# Designing a nanobody against an XRE family regulator

The target is an XRE family transcriptional regulator from Alphaproteobacteria, or possibly one domain of it. The site lies mainly along a helix near its N terminus, where nonpolar side chains sit among charged ones.

Target sequence: MDIPSPEELVFKIEAFIARHEMAETRFGRDAVRDPNLLSDLRAGQRLPGLTKLNRIADFMRQKDAVLDAPVHADSVTTAGVAAS

Starting nanobody: QVQLQESGGGLVEAGGSLRLSCLGSGLISSLDRMGWFRQAPGKEREFVASIAWSGSSTNYADSVKGRFTISRDNAKNTVYLQMSSLKPEDTAVYYCAGVGGGSEIVWGQGTQVTVSS

Here is the predicted structure of the unmutated complex.
């Protein structure tokens, strides 16, 4: 498990919330029951403990899996990904 | 697969300016946010600036606010960092970074910026 810096974690979460069109407070509430997570990270707070980091990673992974599920035929990746 | 290539680094006198470019190749539209980090010798990599794929959201480290400007040209798959009023403490390897949903951060190889006094 890679432990990101606080700044790297913010960078990742900002990309995630933009992709999922979610409010920052909703992210914190849903991932770790703390709506102030991002504001605290930006204020120079230390990283959350490992349990919270794992919850954040799991939440992001689970939400991305739902977003990538083929609900409509708008996924481009299966035909074009085989090239390397 | 997204690959990032930085260019524009070099040696510049204090007070000078440089523009860094980051050219993306591959499925660059899969990145939701792009940005710049930097690492000076013996220090940890630190955030410099970021910009949303939409172009409307930017963030800057306090140490560079008012001196650096991040921008992008989606038609050219390129992100820029305009650096002005450069100081010796800005000396570092500058890394382009990108991240999409659920993915690890994609890093470029880095470009050296050296600011002489």
């Amino acid at each position: 498990m890679d432990i990101p810096s606080p700044e790297e974690l913010v960078f990742k979460i900002e990309a995630f919330i933009a992709r999922h069109e979610m409010a920052e407070t909703r992210f914190g509430r849903d991932a770790v029951r703390d709506p102030n997570l991002l504001s605290d990270l930006r204020a120079g707070q230390r990283l959350p403990g490992l349990t919270k980091l794992n919850r954040i990673a799991d939440f992001m992974r689970q939400k991305d899996a739902v977003l990538d599920a083929p609900v409509h035929a708008d996924s481009v990746t299966t035909a074009g990904v085989a090239a390397s | 697969q997204v690959q990032l290539q930085e260019s524009g680094g070099g040696l510049v006198e204090a007070g000078g300016s440089l523009r860094l470019s980051c050219l993306g190749s591959g499925l660059i539209s899969s990145l939701d946010r792009m940005g710049w980090f930097r690492q000076a010798p013996g220090k940890e990599r630190e955030f410099v600036a970021s910009i949303a794929w939409s172009g409307s959201s930017t963030n800057y480290a306090d140490s560079v606010k008012g001196r650096f400007t991040i921008s992008r040209d989606n038609a050219k798959n390129t992100v820029y960092l305009q650096m002005s009023s450069l100081k010796p403490e800005d000396t570092a390897v500058y890394y382009c970074a990108g991240v999409g949903g659920g993915s690890e951060i994609v890093w470029g190889q880095g470009t050296q910026v050296t600011v002489s006094s």

Every structure and every effect on binding described here is computed, not measured. Residues are numbered sequentially along each chain, not by an antibody scheme.

At the start, binder residues R33, F37, S50, A97, V99 and I105 surround target F11, while binder R33 and N59 make polar contacts with target E14. The nanobody thus uses its framework as well as its three variable loops, the CDRs. Substitutions are always in the binder, and each trial is built on and compared with the best design so far, called the current lead.

## Trial 1. What does A97→Y do in CDR3?

Predicted affinity falls sharply, and the starting design remains the current lead. Binder A97 rests against target F11, whereas the tyrosine variant cannot be placed reliably on the target. A large ring probably does not fit where a methyl group already meets F11.

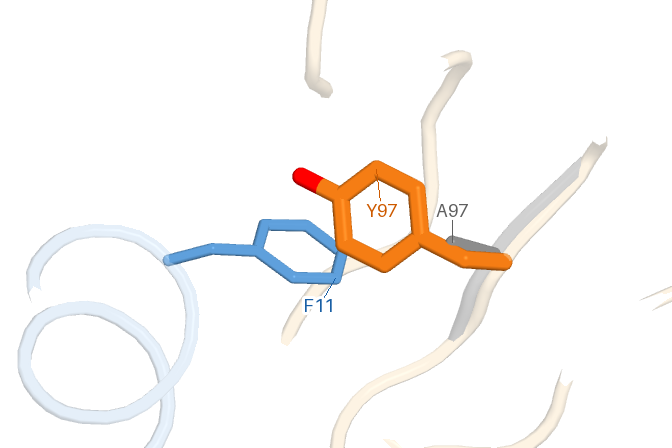
A97→Y near target F11, with the variant laid onto the earlier pose, the old side chain in gray, the new in orange and the target in blue. Each close-up shows one of several predicted models, with close polar atoms joined by dashes; the discussion ignores those that don't recur across predictions.

## Trial 2. How does N59→Y in CDR2 fare?

It is predicted to be neutral and is not kept. Binder N59 hydrogen bonds to target E14, while tyrosine finds no lasting partner. That bond appears dispensable, perhaps because binder R33 also engages E14.

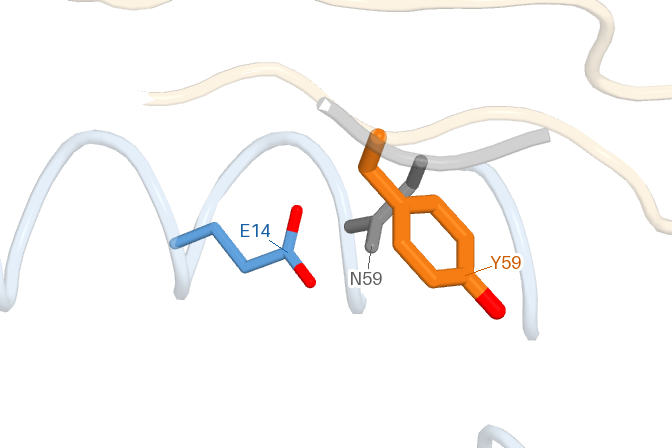
N59→Y beside target E14.

## Trial 3. What happens with D32→I in CDR1 and S103→D in CDR3?

The variant is a poorer predicted binder and is dropped. Beforehand, binder D32 lies against target A15 and R19, and S103 grazes target K12. Afterward the binding geometry is uncertain. Removing a negative charge near R19 may be costly, but the effects of the two substitutions cannot be separated.

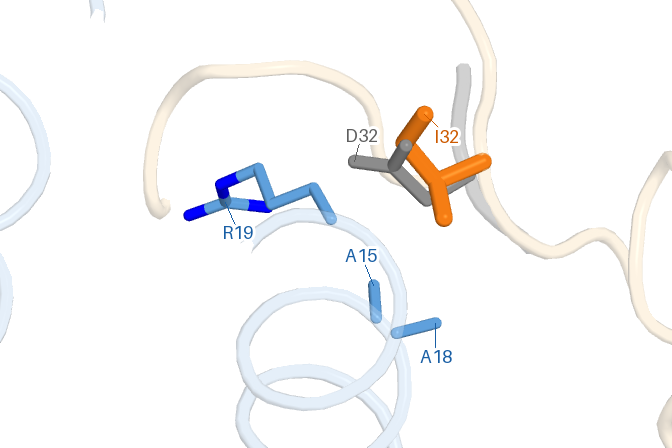
D32→I with target A15, A18 and R19.

## Trial 4. What follows from G102→P and I105→M in CDR3?

Predicted binding is weaker, so neither is kept. In the current lead, the G102 backbone hydrogen bonds to target D64, and I105 sits against target E8, F11 and K12. The variant has no dependable placement. Proline could distort the loop, or flexible methionine could fit less snugly than branched isoleucine.

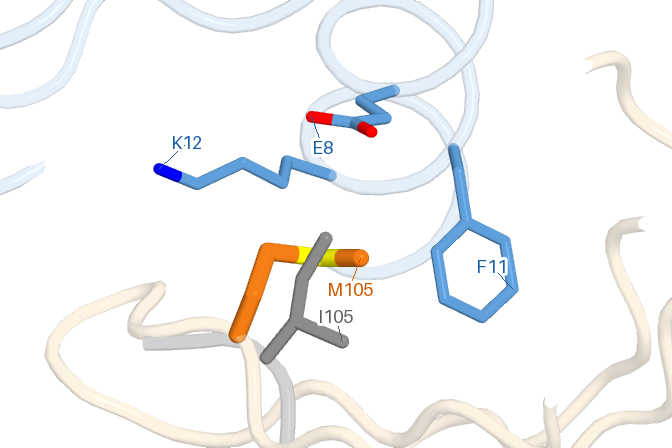
I105→M with target E8, F11 and K12.

## Trial 5. What do G35→D in CDR1 and S50→D in CDR2 do?

The pair is predicted to be strongly deleterious and is discarded. Binder G35 brushes target F11 and S50 lies against it, but the variant settles into no clear binding mode. The new carboxylates would probably be shielded from water beside that ring, and might also repel target E14.

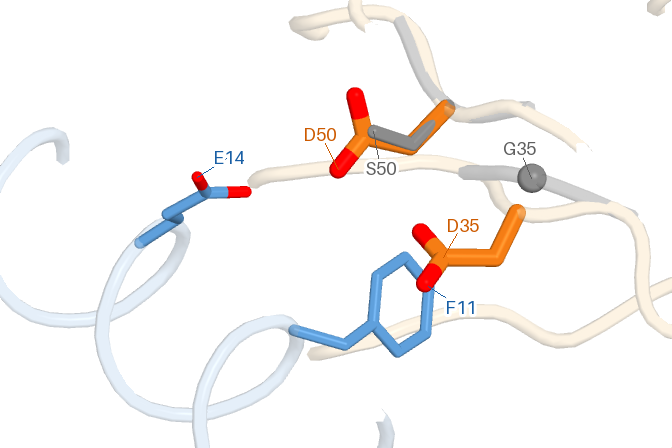
S50→D and G35→D near target F11 and E14, with the variant laid onto the earlier pose.

## Trial 6. What is the effect of S103→Y in CDR3?

Predicted affinity rises, and this variant becomes the current lead. Serine only grazes target K12. Tyrosine lies against target K12, F16, M60 and D64, makes a backbone hydrogen bond with K12 and also hydrogen bonds to D64. Binder V99 gains contact with target A15 as well.

Tyrosine seems to suit this mixed surface because its ring can cover nonpolar side chains while its hydroxyl reaches a charged one.

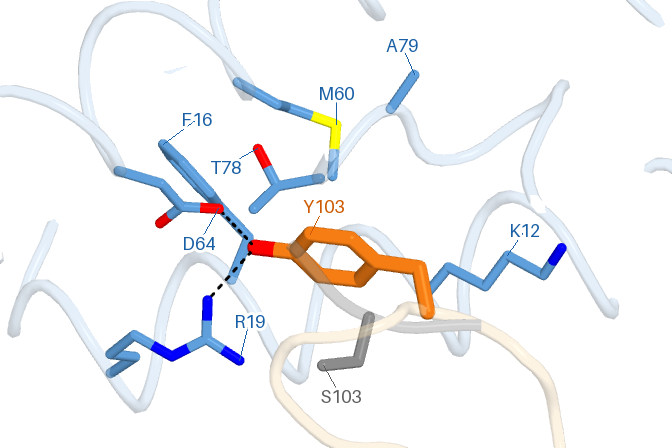
S103→Y among target K12, F16, R19, M60 and D64.

## Trial 7. How do G101→R and G102→S in CDR3 fare?

The variant is a better predicted binder, and both substitutions are carried forward. Binder G101 scarcely reaches target R19. Arginine contacts target R19, D64 and T77 and forms salt bridges with D64 and D68. Position 102 goes from no stable contact to a light touch on target G80, and binder Y103 gains contact with R19.

The salt bridges plausibly outweigh repulsion between the two arginines, although neither substitution is tested alone.

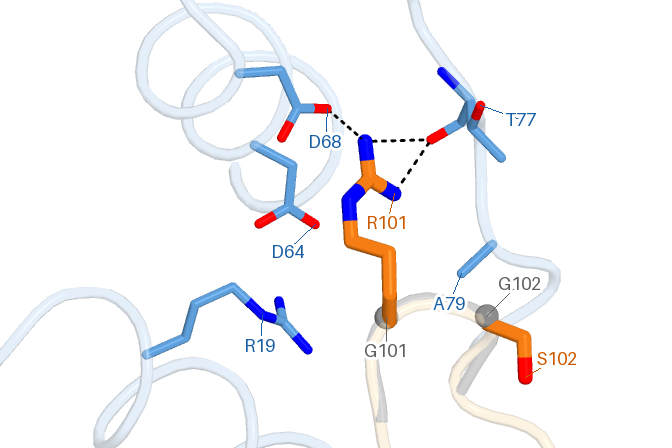
G101→R and G102→S with target R19, D64, D68 and T77.

## Trial 8. What does D32→E do in CDR1?

Predicted binding is essentially unchanged, so D32 stays. Aspartate lies against target A15 and R19 and forms a salt bridge with R19. The longer glutamate keeps only the salt bridge, suggesting that close packing matters little here.

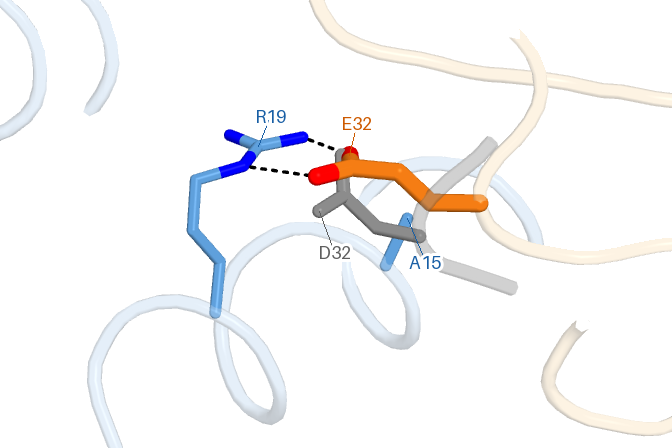
D32→E beside target A15 and R19.

## Trial 9. What happens with R101→D and Y103→F in CDR3?

The variant scores far below the current lead and is dropped. Reversing the charge at 101 removes the salt bridges to target D64 and D68 and puts a like charge near D68. Phenylalanine at 103 keeps the backbone bond with target K12 and contact with M60, but loses tyrosine's hydrogen bonds to target R19 and D64 and its other packing. Either change could account for the loss.

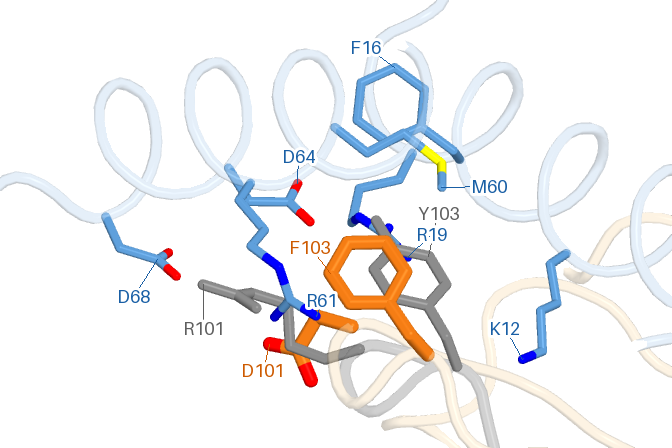
Y103→F and R101→D with target K12, F16, R19, M60, D64 and D68.

## Trial 10. What does Y103→F do alone?

Predicted binding is far weaker, and Y103 stays. Only a hydroxyl is removed, yet the hydrogen bonds to target R19 and D64 disappear, along with packing against target K12, F16, R19 and V81. The backbone bond with K12 and contact with target M60 remain.

The hydroxyl probably holds the ring in place. Since its removal alone is so costly, trial 9 says little about R101→D.

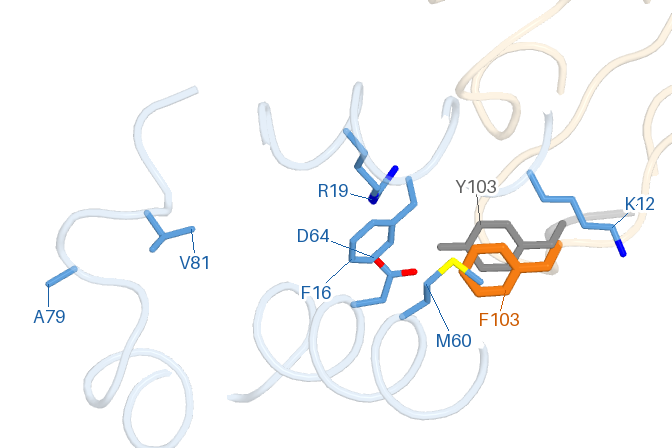
Y103→F among target K12, F16, R19, M60, D64 and V81.

## Trial 11. How does Y103→S, a return to the starting residue, fare?

Predicted affinity falls, and the current lead stands. Of tyrosine's contacts, serine retains only the backbone bond with target K12. Elsewhere, binder R101 gains contact with target L67, and binder S50 loses a hydrogen bond to target E14.

The drop is smaller than with phenylalanine, so bulk alone cannot explain tyrosine's advantage. A wholly nonpolar ring may suit these charged neighbors less than a small polar group does.

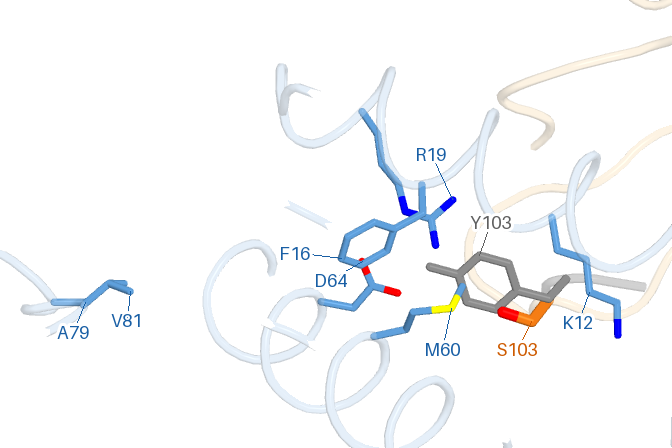
Y103→S among target K12, F16, R19, M60, D64 and V81.

## Trial 12. What follows from M34→S in CDR1 and S54→N in CDR2?

Predicted binding is stronger, and the variant becomes the current lead. Position 34 only skims target F11 before and after, and position 54 has no persistent target contact in either form. Binder W107 even loses contact with target E8. The contacts do not explain this gain, and neither substitution can be credited alone.

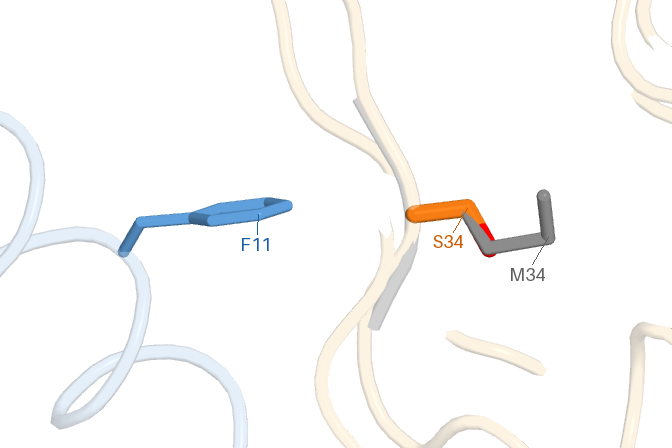
M34→S near target F11.

## Trial 13. What do D32→N in CDR1 and Y103→H in CDR3 do?

Together they are predicted to be deleterious and are not kept. Asparagine still lies against target A15 and R19 but lacks the charge for a salt bridge. Histidine keeps contact with target F16 and M60 and the hydrogen bond to D64, but loses the bonds to K12 and R19 and contact with V81.

Binder G100 and R101 also lose interactions with target R19, and binder S50 loses its bond to target E14. A loosened network around R19 is a plausible cause.

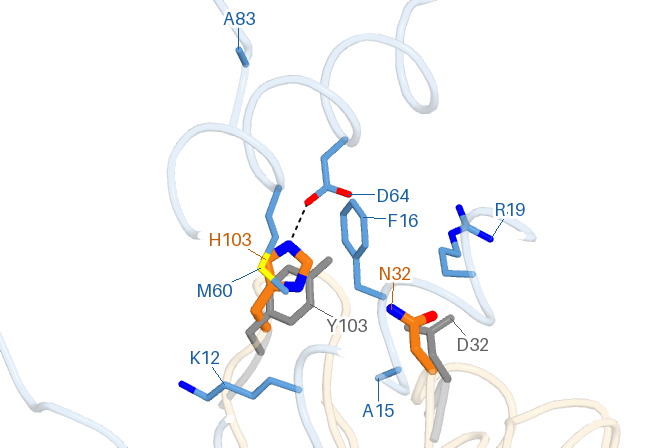
Y103→H and D32→N with target K12, A15, F16, R19, M60 and D64.

## Trial 14. What is the effect of R33→L in CDR1?

The variant scores about level with the current lead, so R33 stays. Leucine gives up the salt bridge with target E14 but, like arginine, lies against target F11, E14 and A15. Other contacts shift: binder F47 gains target F11, for example, while binder F37 loses target E8. The hydrocarbon part of this side chain may matter more than its charge.

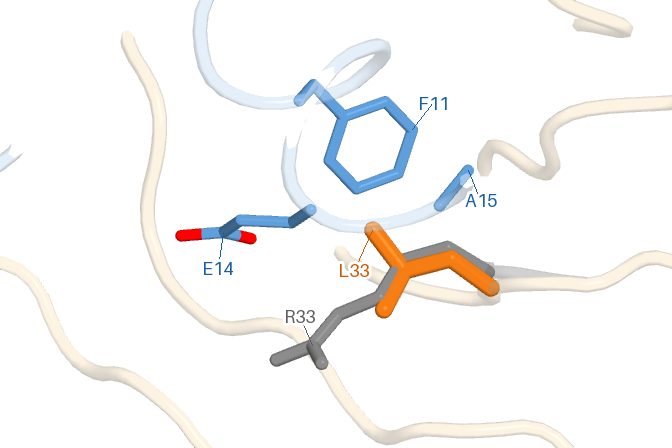
R33→L against target F11, E14 and A15.

## Trial 15. How do V99→G and G100→A in CDR3 fare?

The variant is a much poorer predicted binder and is discarded. Valine presses against target F11, K12 and A15, whereas glycine only brushes F11 and A15. Alanine at 100 loses glycine's backbone hydrogen bond with target R19.

Binder Y103 also loses its contact with target F16 and its bond to R19, while gaining a bond to the backbone of target M60. The pair seems to alter how the loop sits.

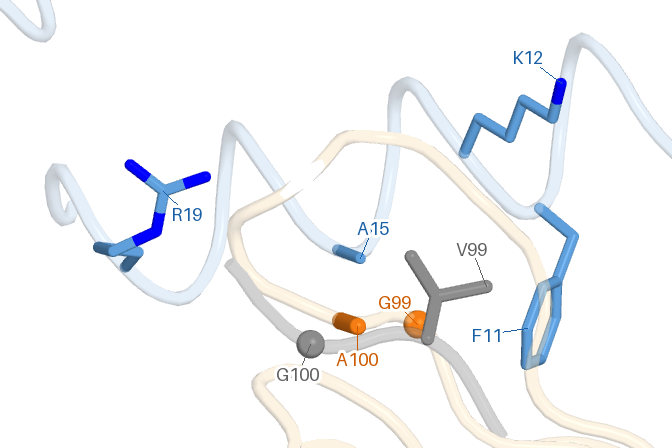
V99→G and G100→A with target F11, K12, A15 and R19.

## Trial 16. What happens with R33→L in CDR1 and S102→G in CDR3?

The pair is predicted to be neutral and is not adopted. Leucine again keeps the packing without the salt bridge to target E14. Position 102 trades faint contact with target V81 and A82 for faint contact with R19.

Binder F47 and W53 gain contacts with target F11 and A18, respectively, while binder F37 and V99 lose those with target E8 and K12. These shifts may cancel out.

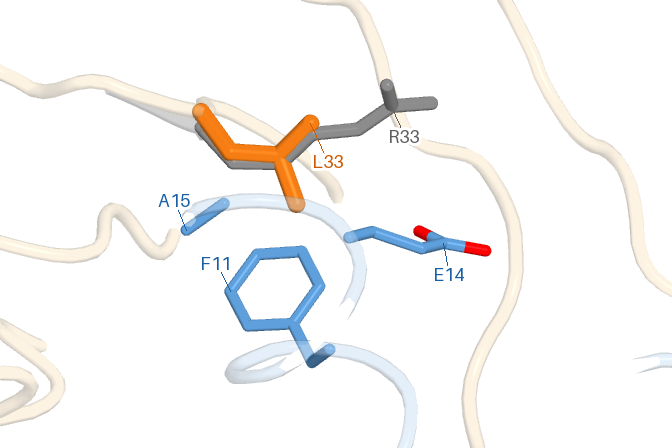
R33→L beside target F11, E14 and A15.

## Trial 17. What do S34→V in CDR1 and Y103→D in CDR3 do?

Predicted affinity falls, and neither is kept. Position 34 still only skims target F11. Aspartate at 103 keeps the backbone bond with target K12 and forms a salt bridge with R19, but gives up the ring's contacts with target F16, M60 and V81. It also brings negative charge close to target D64.

Lost packing and repulsion probably outweigh new framework contacts with target E7 and E8, though S34→V may contribute.

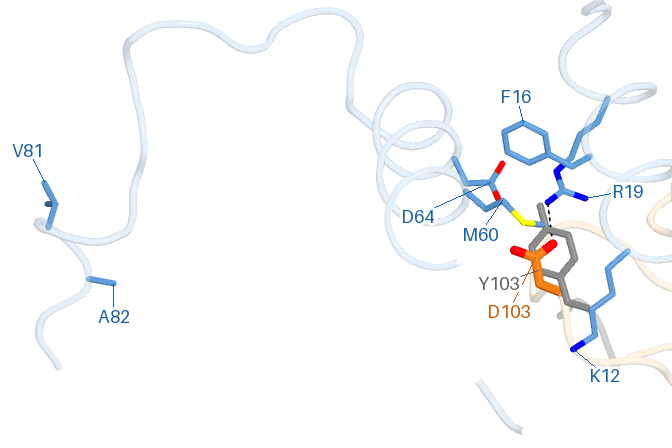
Y103→D among target K12, F16, R19, M60, D64 and V81.

## Trial 18. What does G100→A do alone?

Predicted affinity holds about steady, and G100 stays. Alanine loses the backbone hydrogen bond with target R19 and only grazes that residue. Neighboring binder R101 gains a backbone bond with R19, which may compensate.

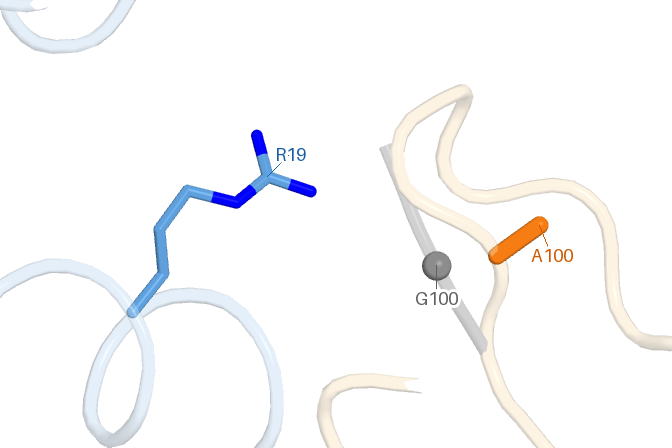
G100→A beside target R19.

## Trial 19. What does V99→G do alone?

The variant scores below the current lead and is dropped. Valine's packing against target F11, K12 and A15 shrinks to slight contact with F11 and A15. Binder Y103 changes partners as in trial 15, and binder R33 loses contact with F11.

Valine therefore seems both to cover the helix and to position Y103. The larger loss in trial 15 suggests that G100→A is tolerated less well once valine is gone.

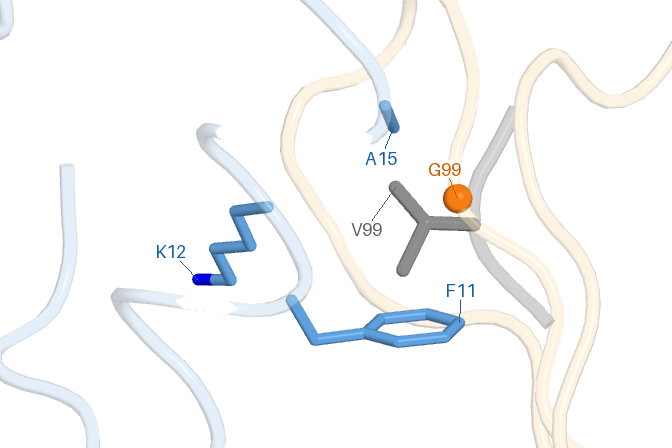
V99→G with target F11, K12 and A15.

## The best design

The best design comes from trial 12 and carries M34→S, S54→N, G101→R, G102→S and S103→Y. It is a far better predicted binder than the starting nanobody, and its interface is modelled with confidence.

Final sequence: QVQLQESGGGLVEAGGSLRLSCLGSGLISSLDRSGWFRQAPGKEREFVASIAWNGSSTNYADSVKGRFTISRDNAKNTVYLQMSSLKPEDTAVYYCAGVGRSYEIVWGQGTQVTVSS

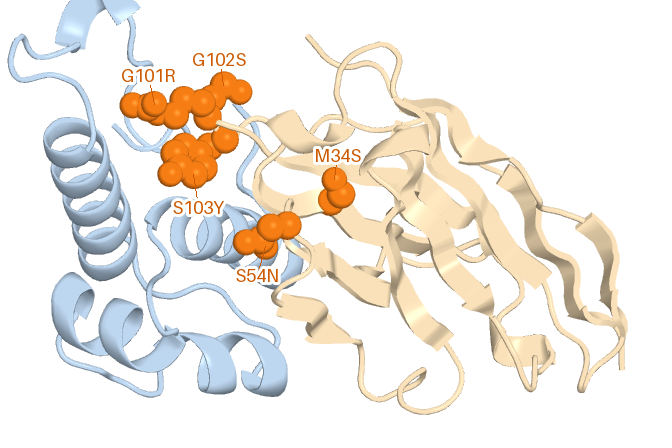
The whole final complex, with the target in pale blue, the binder in pale orange and side chains that differ from the start as orange spheres.

## What this target wants from a binder

The predictions most clearly favor tyrosine at binder position 103, with its ring against target F16 and M60 and hydrogen bonds to target R19 and D64. Around target F11, they favor a close fit from small A97, branched V99 and, less certainly, I105. Arginine at 101, facing target D64 and D68, is favored together with S102. The S34 and N54 pair is also favored, for reasons the contacts do not reveal.

There is more freedom elsewhere in the binder: glutamate at 32, leucine at 33, tyrosine at 59 and alanine at 100 are each predicted to be neutral, so not every modelled polar bond needs preserving.

The predictions argue against crowding target F11 with a large ring at binder position 97 or paired acids at 35 and 50, stripping the side chain from 99, and giving up either the ring or the hydroxyl of Y103.